The target is a DUF4365 domain-containing protein from Flavobacterium, and the sequence used here may be just one domain of it. The site is a largely helical surface, rich in aromatic side chains and bordered by a strand and loops. The binder is a nanobody, numbered sequentially along its chain rather than by an antibody scheme.

Target sequence: MTNRNPNIKTEFQGVRFVQGVVQDNHSIFQNLSRENDQGNDCYIEFVRNGLATNYGIFVQIKSGDSYKDSLGYKFTADKAHLEYWNQGLNLTVGIVFDPEIKKAFWVDVTSYLTSRPDIFTQSYHTIRVDKANEFSEATFPAFIEYCFSFRQLFSSYEKFGRALEWFANIDNSSMDILDKVST

Starting nanobody: QVQLQESGGGLVQAGGSLRLSCAASGQTFSILMMGWFRQAPGKEREFVALIFRISGSAYYADSVQGRFTISRDNAETTVYLQMNSLKPEDTAVYYCAAQDVSRGTYGFSYHYWGQGTQVTVSS

Here is the predicted structure of the unmutated complex.
């Protein structure tokens, strides 16, 4: 008689569902090995207009009834995973798979963590996942566009932030000049 | 802060057309996408259309695909919804919404909402 952990079966169902969505939309799904316990289940590389884009995202998949309650879907992670994702430059997406209705829903973990620096004092944190964020074959094209638009805004924001930092460093150098004059 | 102001609602006969506008003002630099939602009496608010600010790519609910067109002006601060071949079931309050990436985007969630504009389609 085999002892099977039902959570393991449910986890494989979630990964297979996500893989199906990605491959049905002709993008590239890379299942990450268990030796890569950095908190990501897969890497999705986007194919856009029939062309590989060399742009992709990291994905963590949570599956099962423990990831929903009376308020809706939830994506729960420990502090170590939250810190790992917050230090990355790649977009990280959390996906919750509901095996009862065989649907998945997603959340932008990267943006959430940027907006919530307060949570890093907690051992665990729960991110609410809006059911409007369905992850499916039908919604995948909009999902790709979200990720590309995020990349475009992030790149522009980083360039602007670097320019402001450079101007601030010039201001610090000007303090040396002011010190010499004031003495 | 971003403020959204809808306009262009009204009464129209079935088969007619209407164009809604949504003007965004304030700090619009970090807006990733804008969209239209609607709420009929006794129903939940539902997605109608969205447009990504930078690319201009547009996506629609199945119920309006082929009849409605979302677009934006060249300054990317005003979004339009052209509604053609209107049906009585399109009767609702239409809301403009915007997502600001600097305020923590959680997917297709929206941070700013307009006051709404009534669209009534008579048979």

At the start, the nanobody's Leu32 (CDR1) and Val101 (CDR3) rest on a hydrophobic patch around the target's Phe150 and Leu153. CDR2 lies along the helix carrying Glu145, while CDR3 also reaches the target's Trp106, Ser111 and Asn133. All structures and binding effects described here are inferred by computation, and none has been measured. Every mutation is in the nanobody, and each candidate is built on, and compared with, the best design so far.

The first candidate is S30L in CDR1, where the serine only grazes the target's Leu153. The result is a predicted gain. Leu30 packs against the target's Tyr157, probably because a longer, nonpolar side chain can cover a ring that serine could not reach. The mutation is kept.

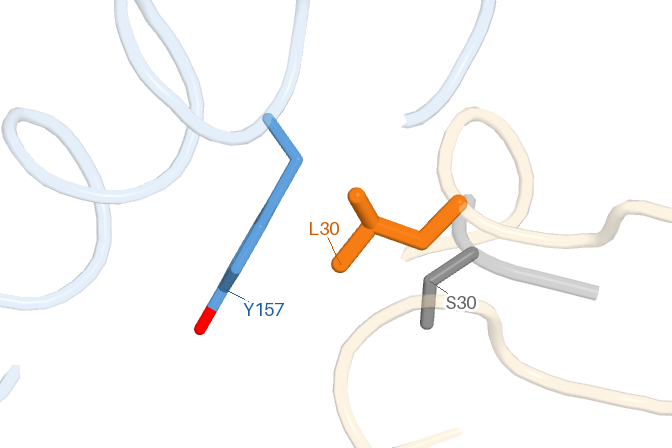
S30L beside the target's Tyr157, with the old side chain in gray, the new one in orange and target residues in blue. Only one of the repeated predictions is pictured each time, with dashes for its possible hydrogen bonds; a bond that most other predictions lack is treated as absent in the text.

Next is Y59F in CDR2. Tyr59 packs on the target's Pro141 and Ala142 and hydrogen bonds to the Pro141 backbone. The modelled interaction gets stronger. Phe59 cannot make that bond, but it lies against Pro141, Ala142 and Glu145. The ring seems to be what counts, and the hydroxyl may not repay the cost of shedding its water. Phe59 is carried forward.

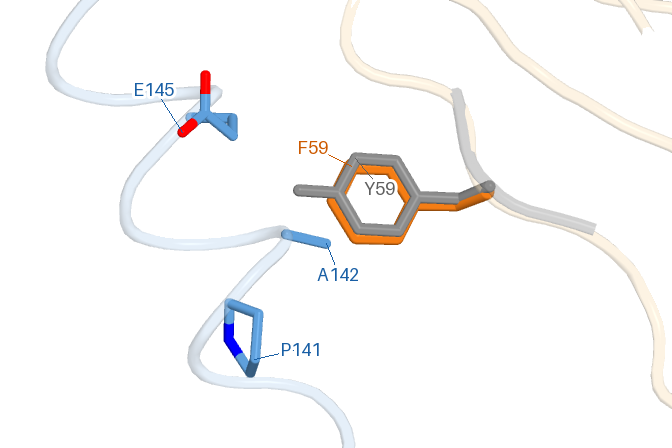
Y59F with the target's Pro141, Ala142 and Glu145.

S55Y, also in CDR2, replaces a serine that hydrogen bonds to the target's Glu145. This brings a predicted gain and joins the design. Tyr55 packs on the target's Arg48, Phe148, Ser149 and Gln152, and that broad contact is likely worth more than the small polar one it replaces.

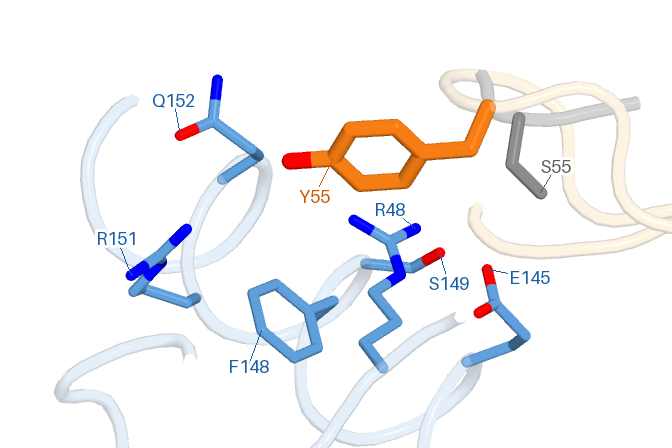
S55Y among the target's Arg48, Glu145, Phe148, Ser149 and Gln152.

In CDR3, F108Y alters a ring that packs on the target's Trp106, Ala142 and Tyr146, at a position whose backbone hydrogen bonds to Asn133. Predicted binding is essentially unchanged. Tyr108 keeps the backbone bond and the Trp106 contact, but leans on Asn133 instead of Ala142 and Tyr146, apparently an even trade. Phe108 stays for now.

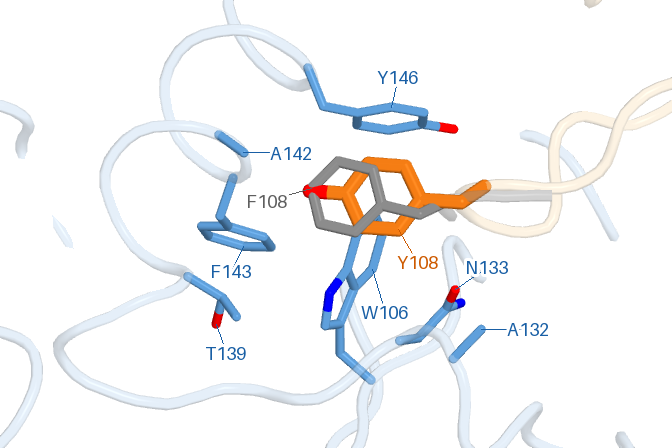
F108Y with the target's Trp106, Asn133, Ala142 and Tyr146.

I54L changes the branching of a CDR2 residue that sits against the target's Gln152 and Leu153. The modelled interaction holds about level, so Ile54 remains. Leu54 keeps only the Gln152 contact, while the nanobody's Val101 picks up the target's Phe154, which may offset the difference.

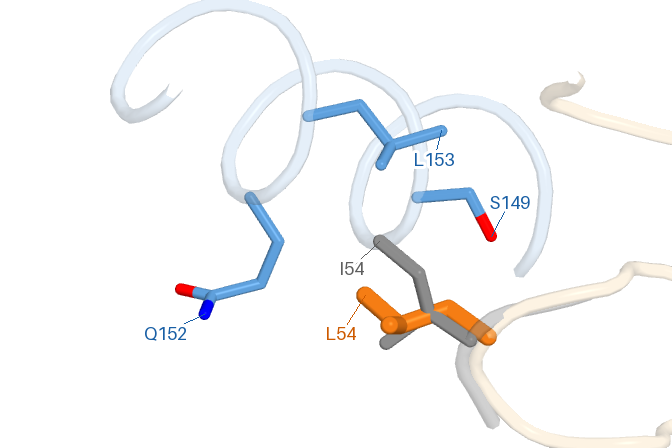
I54L near the target's Ser149, Gln152 and Leu153.

F59E puts an acid in place of the ring lying on the target's Pro141, Ala142 and Glu145. The predicted loss is large, and the mutation is dropped. No reliable binding pose emerges, so there are no new contacts to read. Plausibly, glutamate both gives up the nonpolar packing and is repelled by Glu145.

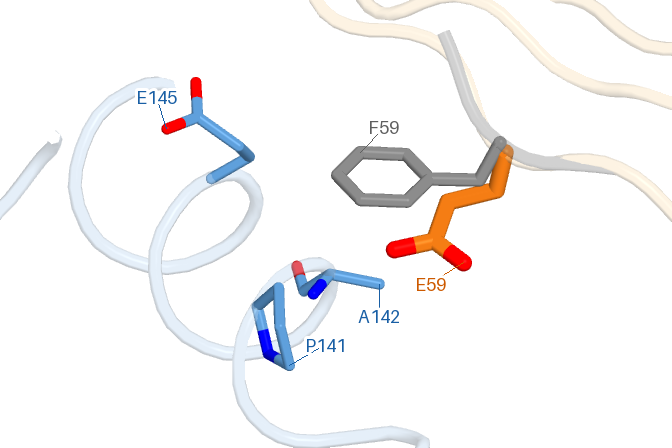
F59E, overlaid on the earlier design's pose, with the target's Pro141, Ala142 and Glu145.

The next candidate combines F29S, F108Y and S109Q. Phe29 in CDR1 packs on the target's Phe160, Phe108 sits on Trp106, Ala142 and Tyr146, and Ser109 in CDR3 has no consistent contact. Together they give a predicted gain, and all three are carried forward. Ser29 only brushes the target's Leu153, Tyr108 shifts toward Asn133 as before, and Gln109 makes no lasting contact. Elsewhere, the nanobody's Val101 gains Phe154 and its Ile54 loses Gln152. These contacts do not clearly explain the gain, and no single mutation can be credited, although F108Y alone was neutral.

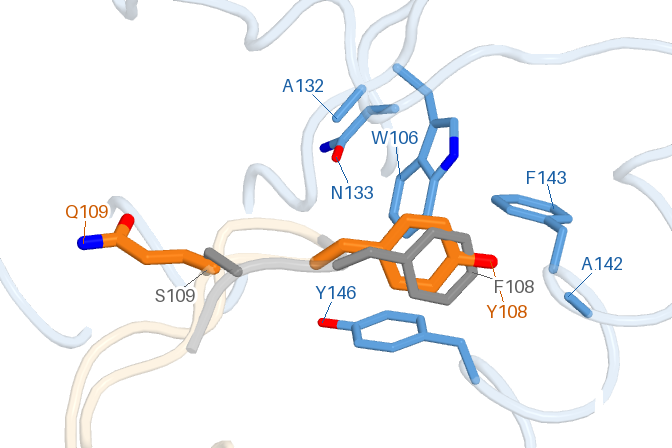
F108Y and S109Q, with the target's Trp106, Asn133, Ala142 and Tyr146.

Then come R53T, G104D and Y108F together. Arg53 in CDR2 skims the target's Leu153, Gly104 in CDR3 lightly touches Ser111 and Ser115, and Tyr108 packs on Trp106 and Asn133. The modelled interaction gets much weaker, and the set is discarded. Thr53 has no stable contact, Asp104 hydrogen bonds to the target's Ser115, and Phe108 returns to Ala142 and Tyr146. The nanobody's Thr105, however, loses its hydrogen bonds to the target's Ser111, and Val101 leaves Phe154. A disturbed CDR3 could be the cause, though the mutations cannot be separated.

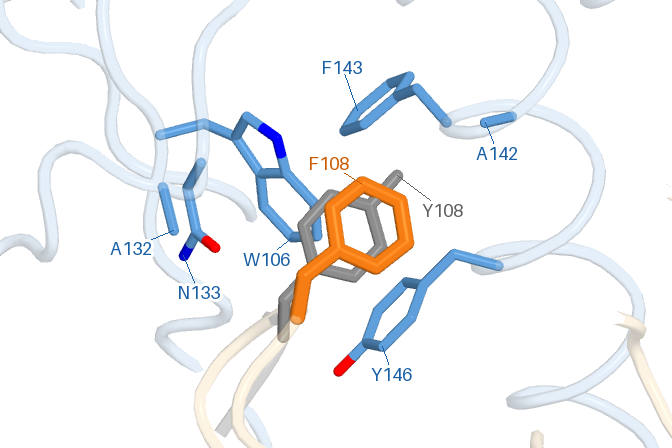
Y108F with the target's Trp106, Asn133, Ala142 and Tyr146.

Another candidate joins G104D and Y108F with Y106F. Gly104 and Tyr108 start as just described. The nanobody's Tyr106 packs on the target's Ser111 and Tyr112, hydrogen bonds to Ser115, and uses its backbone to bond with Asp108, Ser111 and Asn133. This is a large predicted loss, so none is kept. Phe106 still packs, now also on the target's Val107, but the bonds to Ser115 and Ser111 are gone. Asp104 hardly meets Ser115, and the nanobody's Thr105 loses its side-chain bonds to Ser111 and Tyr146. Since the two rings at position 108 performed alike earlier, G104D is a suspect shared with the previous candidate, but it is never tested alone.

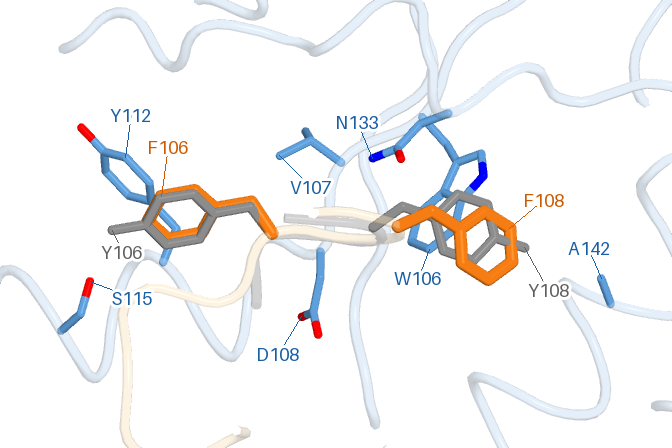
Y106F and Y108F with the target's Trp106, Val107, Asp108, Tyr112, Ser115 and Asn133.

I31L concerns a CDR1 residue with only marginal contact to the target's Leu153. There is no appreciable predicted change. Leu31 is just as peripheral, which probably explains the indifference, and Ile31 is retained.

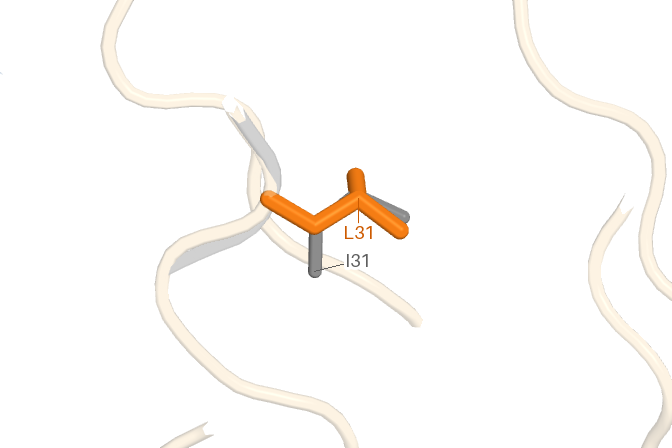
I31L, with no target residue close enough to be drawn.

F52Y adds a hydroxyl to the CDR2 ring that packs on the target's Glu145 and Tyr146. The modelled interaction gets weaker, and Phe52 stays. Tyr52 keeps that packing and hydrogen bonds to the backbone of the target's Ala142, but the nanobody's Tyr108 loses its backbone bond to Asn133. Making room for the hydroxyl may nudge CDR3 out of place.

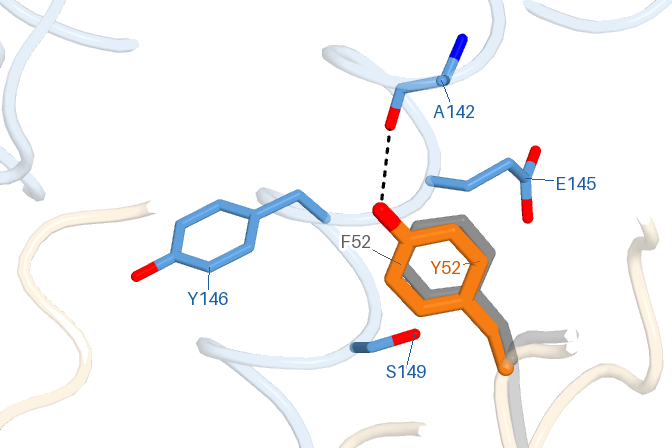
F52Y with the target's Ala142, Glu145, Tyr146 and Ser149.

Y55G removes the side chain resting on the target's Arg48, Phe148 and Ser149. A large predicted loss follows, and Tyr55 is retained. Gly55 makes no dependable contact. Taken with the earlier serine, this suggests that the ring's packing does real work, though glycine may also loosen the loop.

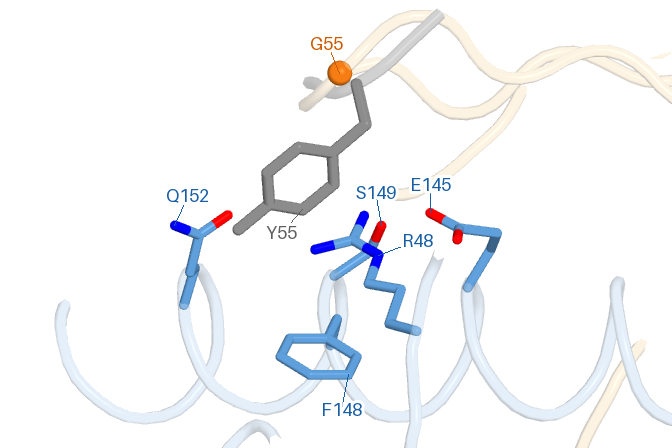
Y55G among the target's Arg48, Glu145, Phe148, Ser149 and Gln152.

Q27L changes a CDR1 residue that has no persistent contact with the target. The outcome is a predicted loss, so it is set aside. Leu27 makes no such contact either, yet in CDR3, Val101, Ser102 and Thr105 lose their packing on the target's Phe154, Tyr157 and Tyr146, respectively. The effect looks indirect, and the contacts do not reveal how it arises.

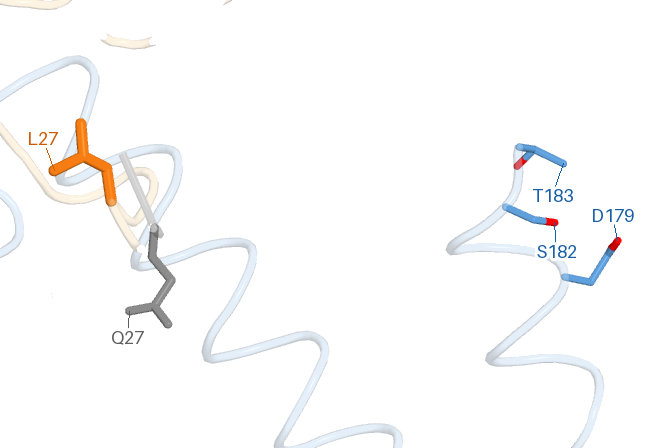
Q27L with the target's Asp179, Ser182 and Thr183.

S102T, T105Y and Y106T are made together in CDR3. Ser102 packs on the target's Tyr157, Thr105 hydrogen bonds to Ser111 and Tyr146, and Tyr106 makes its contacts with Asp108, Ser111, Tyr112, Ser115 and Asn133. The modelled interaction weakens, and the set is not adopted. Thr102 still meets Tyr157, but Tyr105 only packs on the target's Tyr112, and Thr106 holds just the backbone bond to Asn133. Moving the ring one position along apparently cannot replace the lost hydrogen bonds, though no mutation is isolated here.

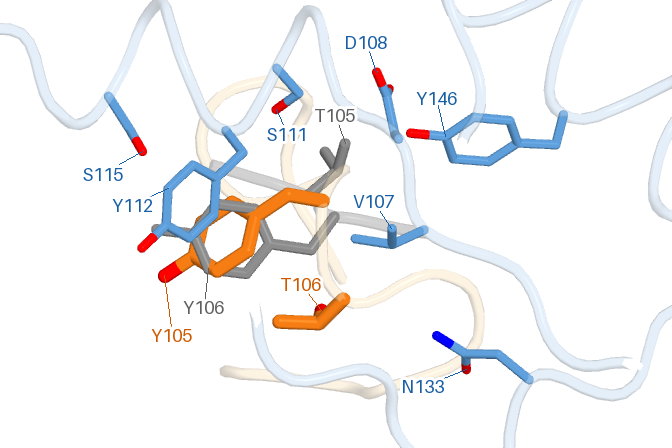
T105Y and Y106T with the target's Asp108, Ser111, Tyr112, Ser115, Asn133 and Tyr146.

L32Y swaps the CDR1 leucine that nestles among the target's Tyr146, Ser149, Phe150 and Leu153. The modelled interaction becomes far weaker, and no trustworthy pose is found. A rigid ring with a polar tip is probably too much for a space that leucine already fills. Leu32 stays.

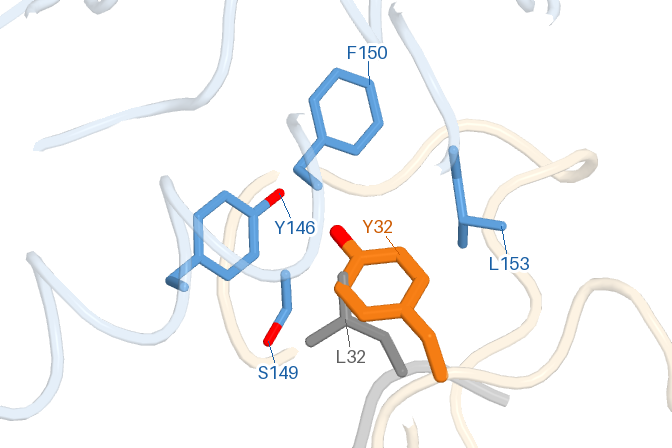
L32Y among the target's Tyr146, Ser149, Phe150 and Leu153.

F59L puts an aliphatic side chain where the ring covers the target's Pro141, Ala142 and Glu145. It gives a predicted loss and is not kept. Leu59 scarcely reaches Ala142, and other contacts rearrange, with the nanobody's Tyr108 coming off the target's Trp106. Hydrophobicity alone seems insufficient here without the reach and flat face of a ring.

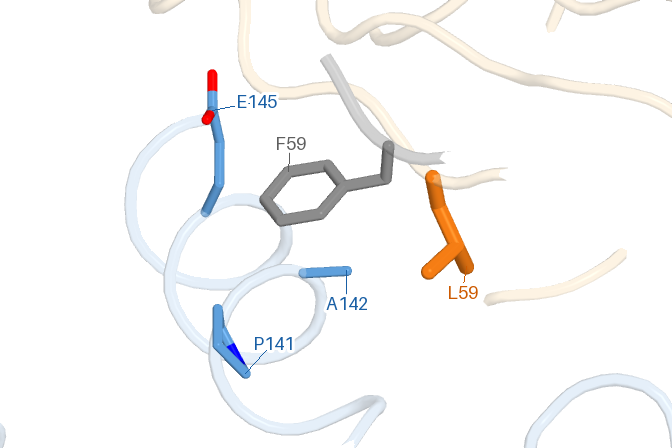
F59L with the target's Pro141, Ala142 and Glu145.

G107S gives a side chain to a CDR3 glycine that lightly touches the target's Trp106, Asp108, Asn133 and Tyr146. The predicted loss is large, so Gly107 remains. Ser107 packs on Trp106, but the nanobody's Thr105 loses its bonds to the target's Ser111, and Val101 loses Phe154. The loop probably needs glycine's small size or backbone freedom to seat properly.

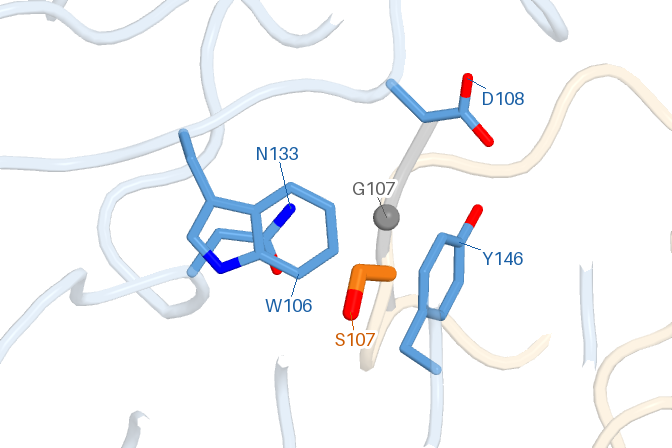
G107S with the target's Trp106, Asp108, Asn133 and Tyr146.

F52Y, Y55S and F59Y together alter the CDR2 rings. Phe52 packs on the target's Glu145 and Tyr146, Tyr55 on Arg48, Phe148 and Ser149, and Phe59 on Pro141, Ala142 and Glu145. The modelled interaction gets much weaker, with no convincing pose, and the candidate is dropped. Each new residue was the less favored option in an earlier single comparison, so their costs plausibly accumulate.

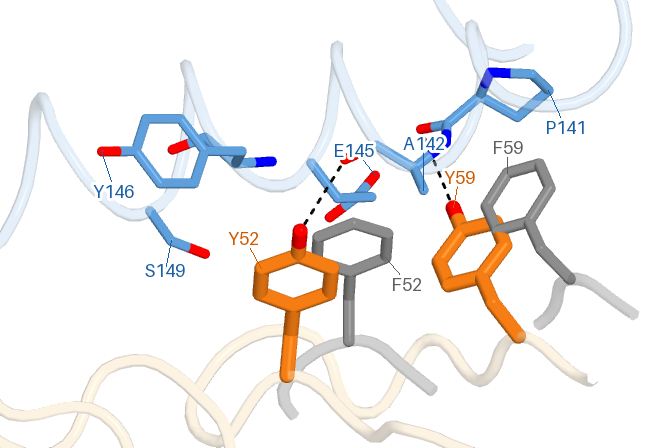
F52Y and F59Y with the target's Pro141, Ala142, Glu145, Tyr146 and Ser149.

The best design overall carries F29S, S30L, S55Y, Y59F, F108Y and S109Q. It shows a large predicted gain over the starting nanobody, with moderate confidence in the modelled interface.

Final nanobody: QVQLQESGGGLVQAGGSLRLSCAASGQTSLILMMGWFRQAPGKEREFVALIFRIYGSAFYADSVQGRFTISRDNAETTVYLQMNSLKPEDTAVYYCAAQDVSRGTYGYQYHYWGQGTQVTVSS

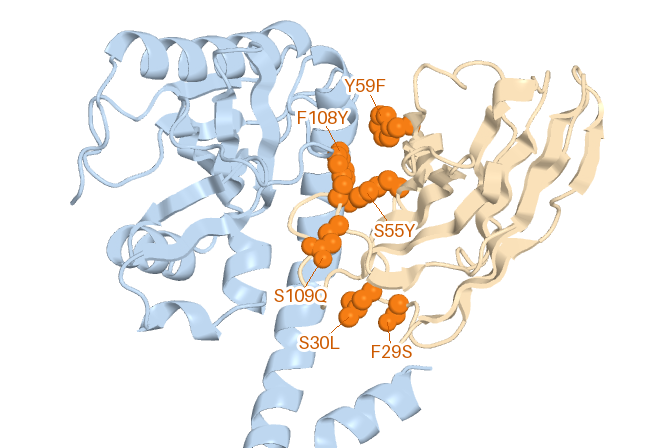
The final complex, with the target in pale blue, the nanobody in pale orange and the side chains that differ from the start as orange spheres.

Along the target's helical face, the predictions favor well-fitted, mostly nonpolar packing. That means leucine at binder position 30 against Tyr157, and leucine at 32, alongside Val101, on the Phe150 and Leu153 patch. In CDR2 they favor rings: phenylalanine at 52 over the target's Glu145 and Tyr146, tyrosine at 55 against Arg48 and Phe148, and phenylalanine at 59 over Pro141 and Ala142.

Around the target's Asp108, Ser111 and Asn133, they favor an intact hydrogen-bonding CDR3, with Thr105, Tyr106 and Gly107 preserved and either phenylalanine or tyrosine at binder position 108. Positions 31 and 54 accept isoleucine or leucine. The predictions argue against tyrosine at 32, 52 or 59, leucine or an acid at 59, a small residue at 55, serine at 107, leucine at 27 and, less certainly, aspartate at 104. On this surface, a new hydrogen bond is not expected to help if it comes at the expense of those already holding CDR3 in place.